Antibody variants against P53 and DNA damage-regulated protein 1

The target is P53 and DNA damage-regulated protein 1 from Trypanosomatidae: MEKDLDAERANIEIAAEEVAEAKQYLIDLDRRKNQYREARRKILSTQPEEDLWILSGGSTFVSCELSHSDTLKYFEWRLQQCDNEIEEAREDLKLKVAALAELEGADSALARLYEGFKLKEMP

The starting antibody Fv, with VH and VL each numbered sequentially: VH: QVQLQESGPGLVKPSETLSLTCTVSGFSISSYDWHWVRQAPGKGLEWLGVIATNGPTFYNTPFTSRLTISVDTSKNQFSLKLSSVTAADTAVYYCARSWSIYLDHWGQGTLVTVSS VL: EIVLTQSPDFQSVTPKEKVTITCRASQSSDWSPHWYQQKPDQSPKLLIKHAKYPASGIPSRFSGSGSGTDFTLTINSLEAEDAATYYCQQSYLAKFTFGQGTKLEIK

Structure prediction before any mutation:
């Protein structure tokens, strides 16, 4: 009886960690998308004949080997990839929240917390 | 289920063009990015290039003069043409898909041997 | 251009041991690398995305970590089916680059 409750608690803790990691992943993706949006905005304001420098790894600038037009296409491609990943990550988060809620039951304080958190994550 | 299958000749003569086709089933080819990756016998993976449907193509630097990747949406296929092949182009060729920046689905691979 | 250097190239490992594989990038990128597993005579399979996020269906014994230029794949309690070659892969600008691979064999 107590061993069954300890195993159930361990499974709940694992599921809760998965929810937290999935949420952090979405935050990281949103930050990444904003970085690409900023890079694209800067390129749009840059003259075609100007040298292009792009931030690499957050702290290092390198000369861009691509033409101005190809650099715009690259960042538009990356923005689409970020949107695609965010869509997939949101669906994954929904599944993990549902799995946690099922382990805890409808009355669990932890399940109610994560349900409320899921609703705030849906813009 | 998304499935990718490579097809084409297994033997190509030096100086000729290597031509492969990847047939996509289970999803529309127009919604994803499509890659070619190769692996020489006993060696590691080498990325060749990508085509985004309705978007740009990008090729790995050593292949920019020899490689063409194209899409045929009516057949739900994309293809590889690598011109002027040598024995160094002998490899297993994989097609692969990306939704984001990683390759989440792979074909089973096809061996292409470049030999006289 | 980014070069990914994996270490070790080859390792013979006893079942149930912890295995650590490293991937070092020649320079930082705005994306963390991904890990793939390729079992003998099979296609590669996505294992870890963005350095630390397991792909769907990946056993919990696989984990990833790292930042900047240094990244690690860890297998806690190796199993026999984990005998494979492991690759890291990174995207930089418009190019995808793979590490040279790390082959694991079971003793």

All structures and outcomes here are computed predictions, untested by experiment.

1. The first variant combines VH p.Ser100Thr + VL p.Trp31Ile. In CDR-H3, Ser100 hydrogen-bonds to target Glu85 and, through its backbone, Gln81. In CDR-L1, Trp31 lies against target Arg32, Tyr36, Arg78 and Cys82. Predicted binding is about the same, so the starting design remains the current lead. Thr100 keeps the backbone bond and touches target Asn84 and Glu85, while Ile31 retains only Arg78. The contacts do not explain why this costs so little.

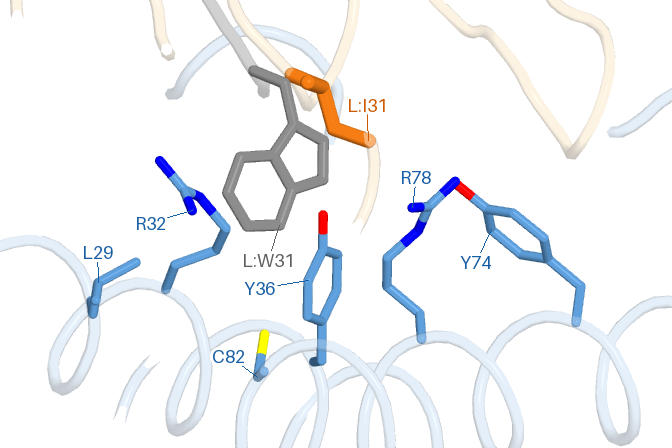
VL p.Trp31Ile, with the old side chain gray, the new one orange, and target residues including Arg32, Tyr36 and Arg78 blue. Each close-up shows one of several predicted models, with close polar atoms joined by dashes; some don't hold up in repeat predictions, and the text doesn't count them.

2. VH p.Ser100Asp puts a carboxylate in place of the hydroxyl beside target Glu85. Predicted binding is far weaker, and the edit is dropped. The model cannot place this antibody reliably, so there are no new contacts to interpret. Repulsion between the two acids is a plausible cause.

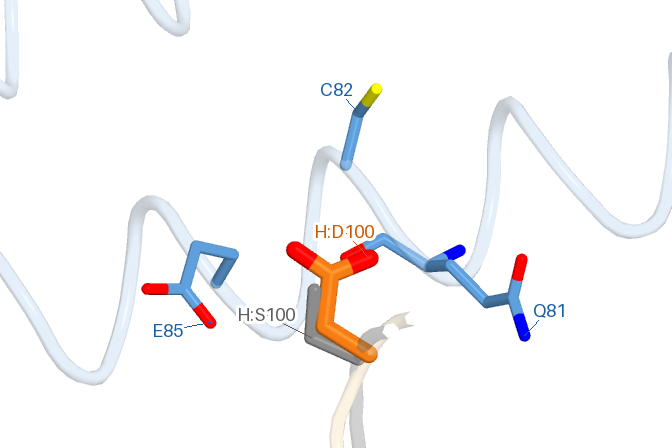
VH p.Ser100Asp laid onto the earlier design's pose, near target Gln81, Cys82 and Glu85.

3. VL p.Tyr53Phe removes the hydroxyl from a CDR-L2 tyrosine that rests on target Tyr25 and hydrogen-bonds to Asp28. The result is a predicted gain, and this variant becomes the current lead. Phe53 keeps the ring contact without the hydrogen bond, and elsewhere VL Phe96 meets target Trp77. Perhaps the bond did not repay the cost of taking the hydroxyl out of water.

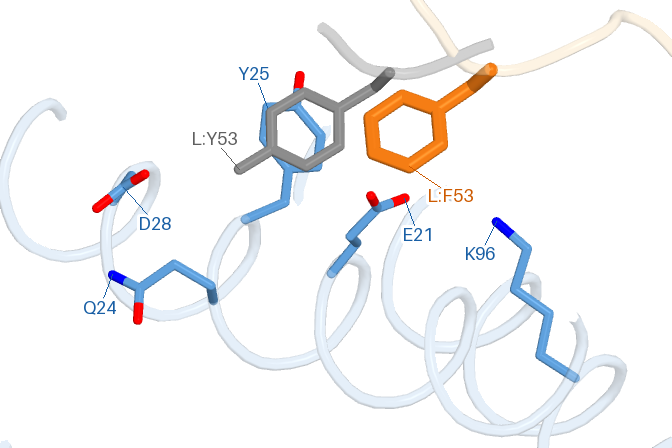
VL p.Tyr53Phe beside target Gln24, Tyr25 and Asp28.

4. VL p.Ser91Glu changes a CDR-L3 serine that hydrogen-bonds to target Arg78. By the model, this variant is more likely to bind, and it takes over as the current lead. Glu91 forms a salt bridge with Arg78 and lies against target Trp77, which VH Ile101 now touches too. Glutamate probably suits this spot because it offers both a complementary charge and enough length to reach the ring.

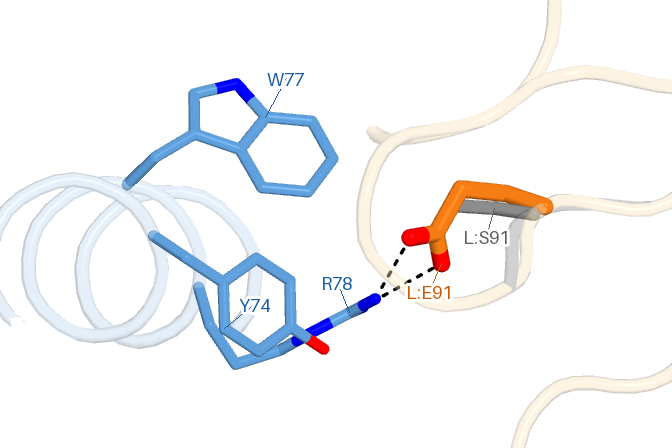
VL p.Ser91Glu with target Tyr74, Trp77 and Arg78.

5. VL p.Trp31Lys replaces an indole that, in the current lead, nestles among target Leu29, Arg32, Tyr36, Arg78 and Cys82 and hydrogen-bonds to Tyr36. Predicted binding weakens, so Trp31 stays. Lys31 hydrogen-bonds to target Tyr36 and Tyr74 but brings a positive charge close to Arg78. Lost packing and repulsion likely outweigh those bonds.

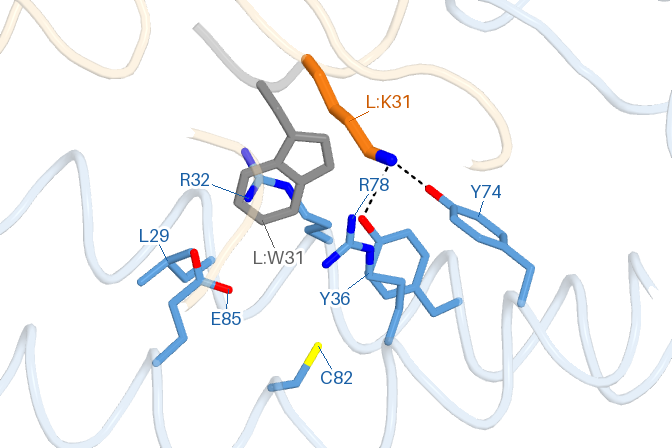
VL p.Trp31Lys among target Arg32, Tyr36, Tyr74 and Arg78.

6. VL p.Trp31Gln exchanges the same broadly packed ring for a neutral amide. The predicted loss is large, and the current lead stands. Gln31 keeps only a hydrogen bond to target Tyr36, the antibody shifts, and VH Ile101 leaves target Trp77 and Gln81. Since glutamine adds no charge, the missing ring surface looks like the problem it shares with lysine.

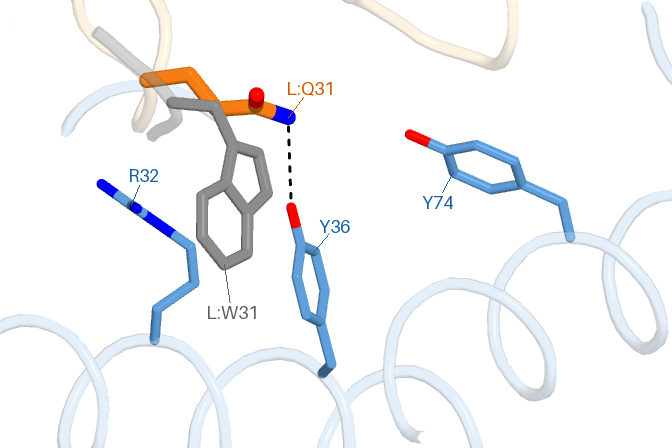
VL p.Trp31Gln near target Arg32, Tyr36 and Tyr74, with the old binder laid onto the new pose.

7. VL p.Tyr92Arg + p.Leu93Tyr alters neighbours in CDR-L3. Tyr92 only grazes target Ser56 and Val62, while Leu93 sits against target Tyr74. The model rates the pair less likely to bind, and neither edit is kept. Arg92 finds no lasting partner, Tyr93 still touches Tyr74, and VL Asp30 loses contact with target Gly57. These small changes do not show which edit is responsible.

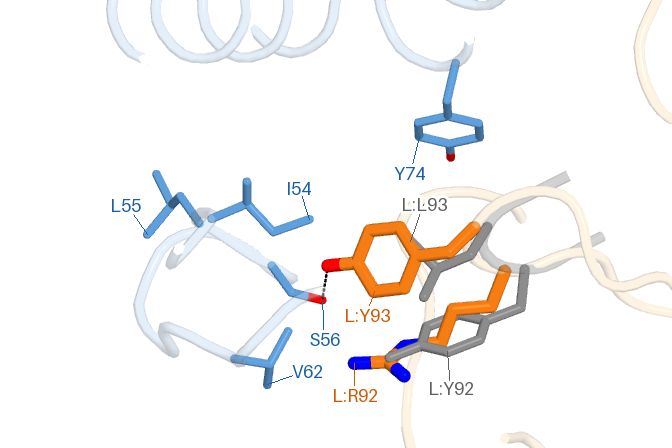
VL p.Tyr92Arg + p.Leu93Tyr with target Ser56, Val62 and Tyr74.

8. VL p.Glu91Asp + p.Leu93Tyr shortens the acid that engages target Trp77 and Arg78 and enlarges the residue on target Tyr74. Predicted binding is weaker, leaving the current lead in place. Tyr93 now also reaches target Ile54, Cys64 and Leu66. Asp91 keeps the salt bridge but loses Trp77, as do VH Ile101 and VL Phe96. The added contacts apparently cannot make up for those losses.

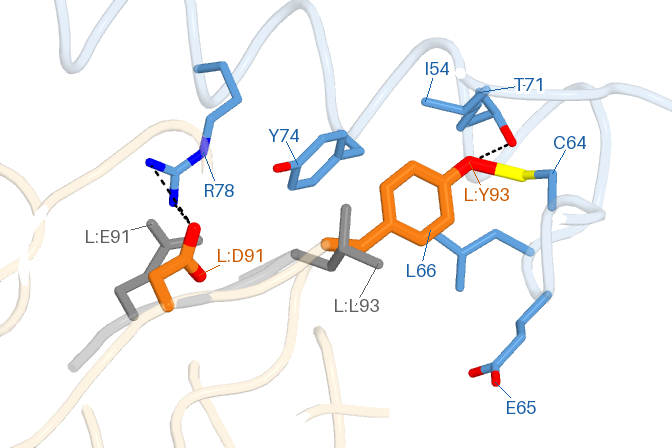
VL p.Glu91Asp + p.Leu93Tyr with target Ile54, Cys64, Leu66, Tyr74 and Arg78.

9. VL p.Asp30Trp + p.Glu91Asp pairs the same shortening with a bulky ring in CDR-L1, where Asp30 touches target Gly57 and makes a backbone hydrogen bond to Arg32. This brings a predicted loss and is set aside. The antibody repositions, with Trp30 against target Gln35, Ala39 and Leu55, and Asp91 bonded to target Tyr74 instead of Arg78. The broken salt bridge may contribute, but the pair does not separate the edits' effects.

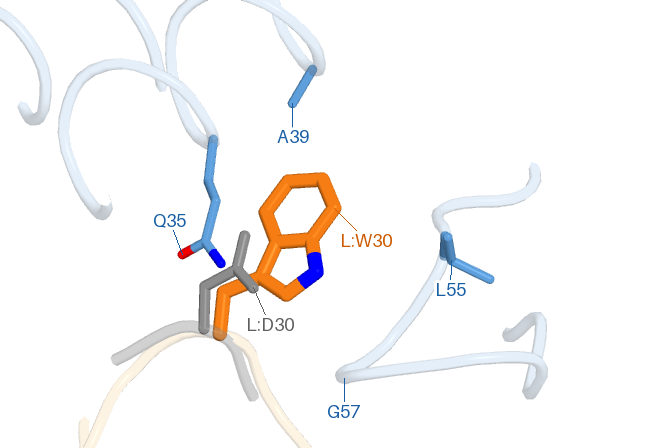
VL p.Asp30Trp near target Gln35, Ala39 and Leu55, with the old binder superposed on the new pose.

10. VL p.Glu91Asp alone trims one methylene from the side chain spanning target Trp77 and Arg78. Predicted binding is weaker, and Glu91 is retained. The salt bridge survives, but Asp91, VH Ile101 and VL Phe96 all miss Trp77, and VL Trp31 comes off Arg78. Length therefore seems to matter beyond charge, and this edit could account for the loss in variant 8.

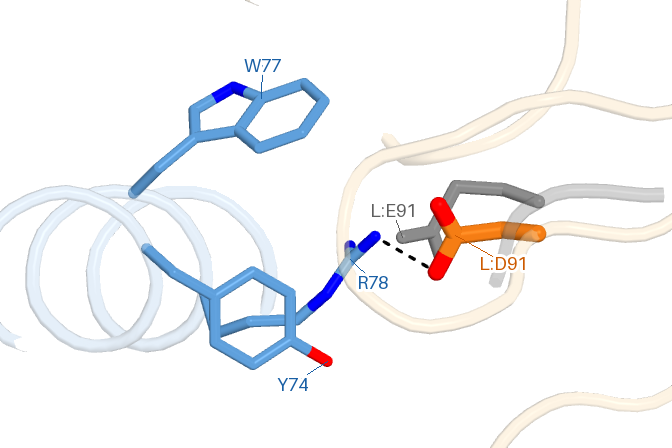
VL p.Glu91Asp beside target Tyr74, Trp77 and Arg78.

11. VL p.Trp31Ile puts a smaller, branched side chain where the indole spans target Leu29, Arg32, Tyr36, Arg78 and Cys82. By the model it is less likely to bind, so the current lead is unchanged. Ile31 merely brushes target Tyr36 and Tyr74, and the antibody moves. Hydrophobicity alone seems insufficient here. Variant 1 tolerated this edit, but it also carried VH Thr100 and lacked VL Phe53 and Glu91, so the cost may depend on the surrounding residues.

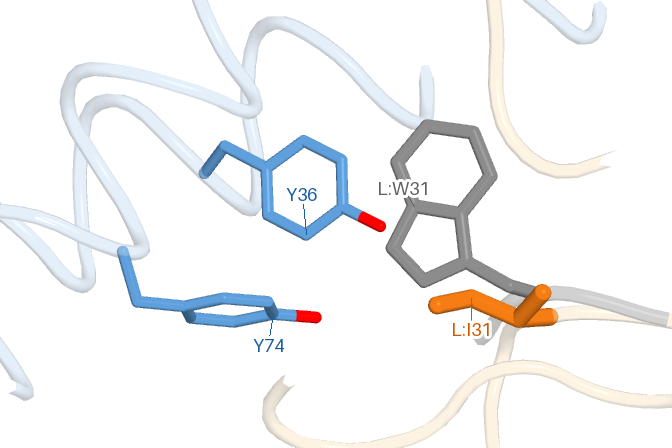
VL p.Trp31Ile near target Tyr36 and Tyr74, with the old binder laid onto the new pose.

12. VH p.Pro56Asp + VL p.Ser28Arg changes two peripheral positions. Pro56 in CDR-H2 skims target Lys73, and Ser28 in CDR-L1 has no consistent partner in the current lead. Predicted binding is stronger, and both edits pass into the current lead. Asp56 settles against Lys73, while Arg28 only just reaches target Ser59. An acid beside a lysine is plausibly favourable, although no salt bridge appears and neither edit can be credited alone.

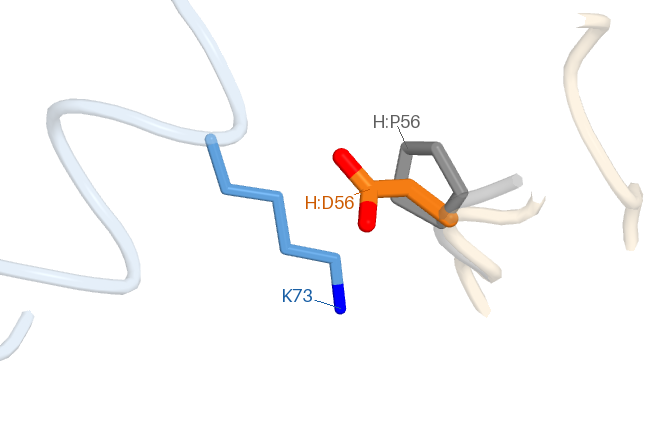
VH p.Pro56Asp beside target Lys73.

13. VH p.Trp99Tyr swaps aromatics in CDR-H3, where Trp99 lies along target Asn84 and Glu87 and hydrogen-bonds to Asn84. Predicted binding is essentially unchanged, and the current lead keeps tryptophan. Tyr99 preserves the bond from its own backbone to Asn84, trades the side-chain bond for one to Glu87, and touches target Glu88. Either ring seems able to cover this stretch of helix.

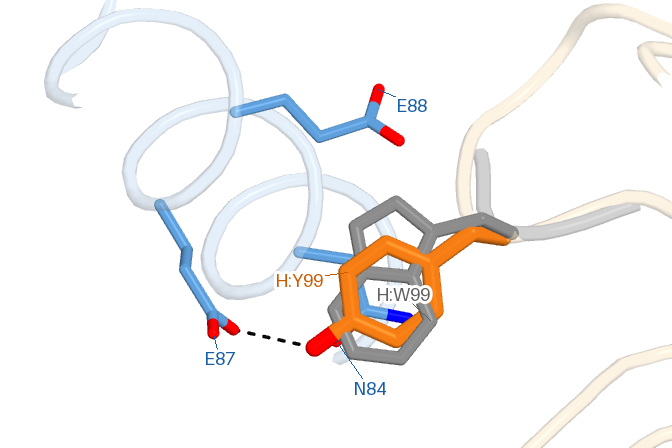
VH p.Trp99Tyr with target Asn84, Glu87 and Glu88.

14. VL p.Asp30Trp replaces a residue that now hydrogen-bonds to target Tyr36 and Ser59, touches Gly57 and bonds to Arg32 through its backbone. A large predicted loss follows, and Asp30 stays. Trp30 keeps the backbone bond and lies against target Gln35, Tyr36, Leu55 and Phe75, but both side-chain bonds vanish. Farther away, VH Thr57 loses target Lys73 and VH Ile101 loses Trp77. The ring probably sacrifices a compact polar fit and disturbs contacts across the interface.

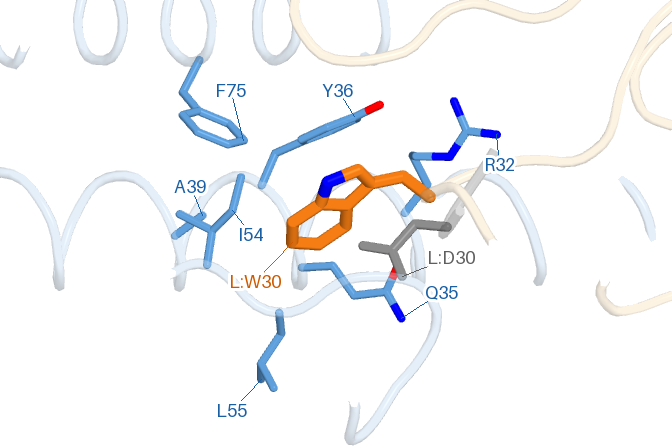
VL p.Asp30Trp near target Gln35, Tyr36, Leu55 and Phe75, with the old binder superposed on the new pose.

The best design overall is variant 12, carrying VH p.Pro56Asp + VL p.Ser28Arg + VL p.Tyr53Phe + VL p.Ser91Glu. Its interface is confidently modelled, and its predicted binding is far stronger than the starting design's.

Its sequence is: VH: QVQLQESGPGLVKPSETLSLTCTVSGFSISSYDWHWVRQAPGKGLEWLGVIATNGDTFYNTPFTSRLTISVDTSKNQFSLKLSSVTAADTAVYYCARSWSIYLDHWGQGTLVTVSS VL: EIVLTQSPDFQSVTPKEKVTITCRASQRSDWSPHWYQQKPDQSPKLLIKHAKFPASGIPSRFSGSGSGTDFTLTINSLEAEDAATYYCQQEYLAKFTFGQGTKLEIK

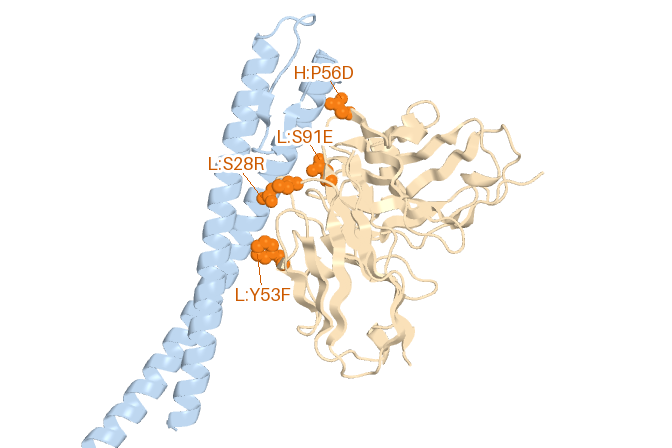
The whole final complex, with the target pale blue, the binder pale orange and side chains that differ from the start as orange spheres.

The predictions favour a binder that surrounds target Trp77 and Arg78. Glutamate at VL 91 reaches both, while VH Phe58, VH Ile101 and VL Phe96 enclose Trp77 and VH Asp33 hydrogen-bonds to it. Tryptophan at VL 31 spans from target Arg32 and Tyr36 to Arg78, with a small polar aspartate beside it at VL 30.

Around this core, the model prefers phenylalanine at VL 53 against target Tyr25, accepts tryptophan or tyrosine at VH 99, and favours a small hydroxyl side chain at VH 100. Aspartate at VH 56 and arginine at VL 28 are supported only as a pair.

The predictions argue against an acid at VH 100, a smaller nonaromatic residue at VL 31, tryptophan at VL 30, a shorter acid at VL 91, and VL Arg92 together with Tyr93. Extra contacts at the edge appear to be a poor trade when they loosen this core.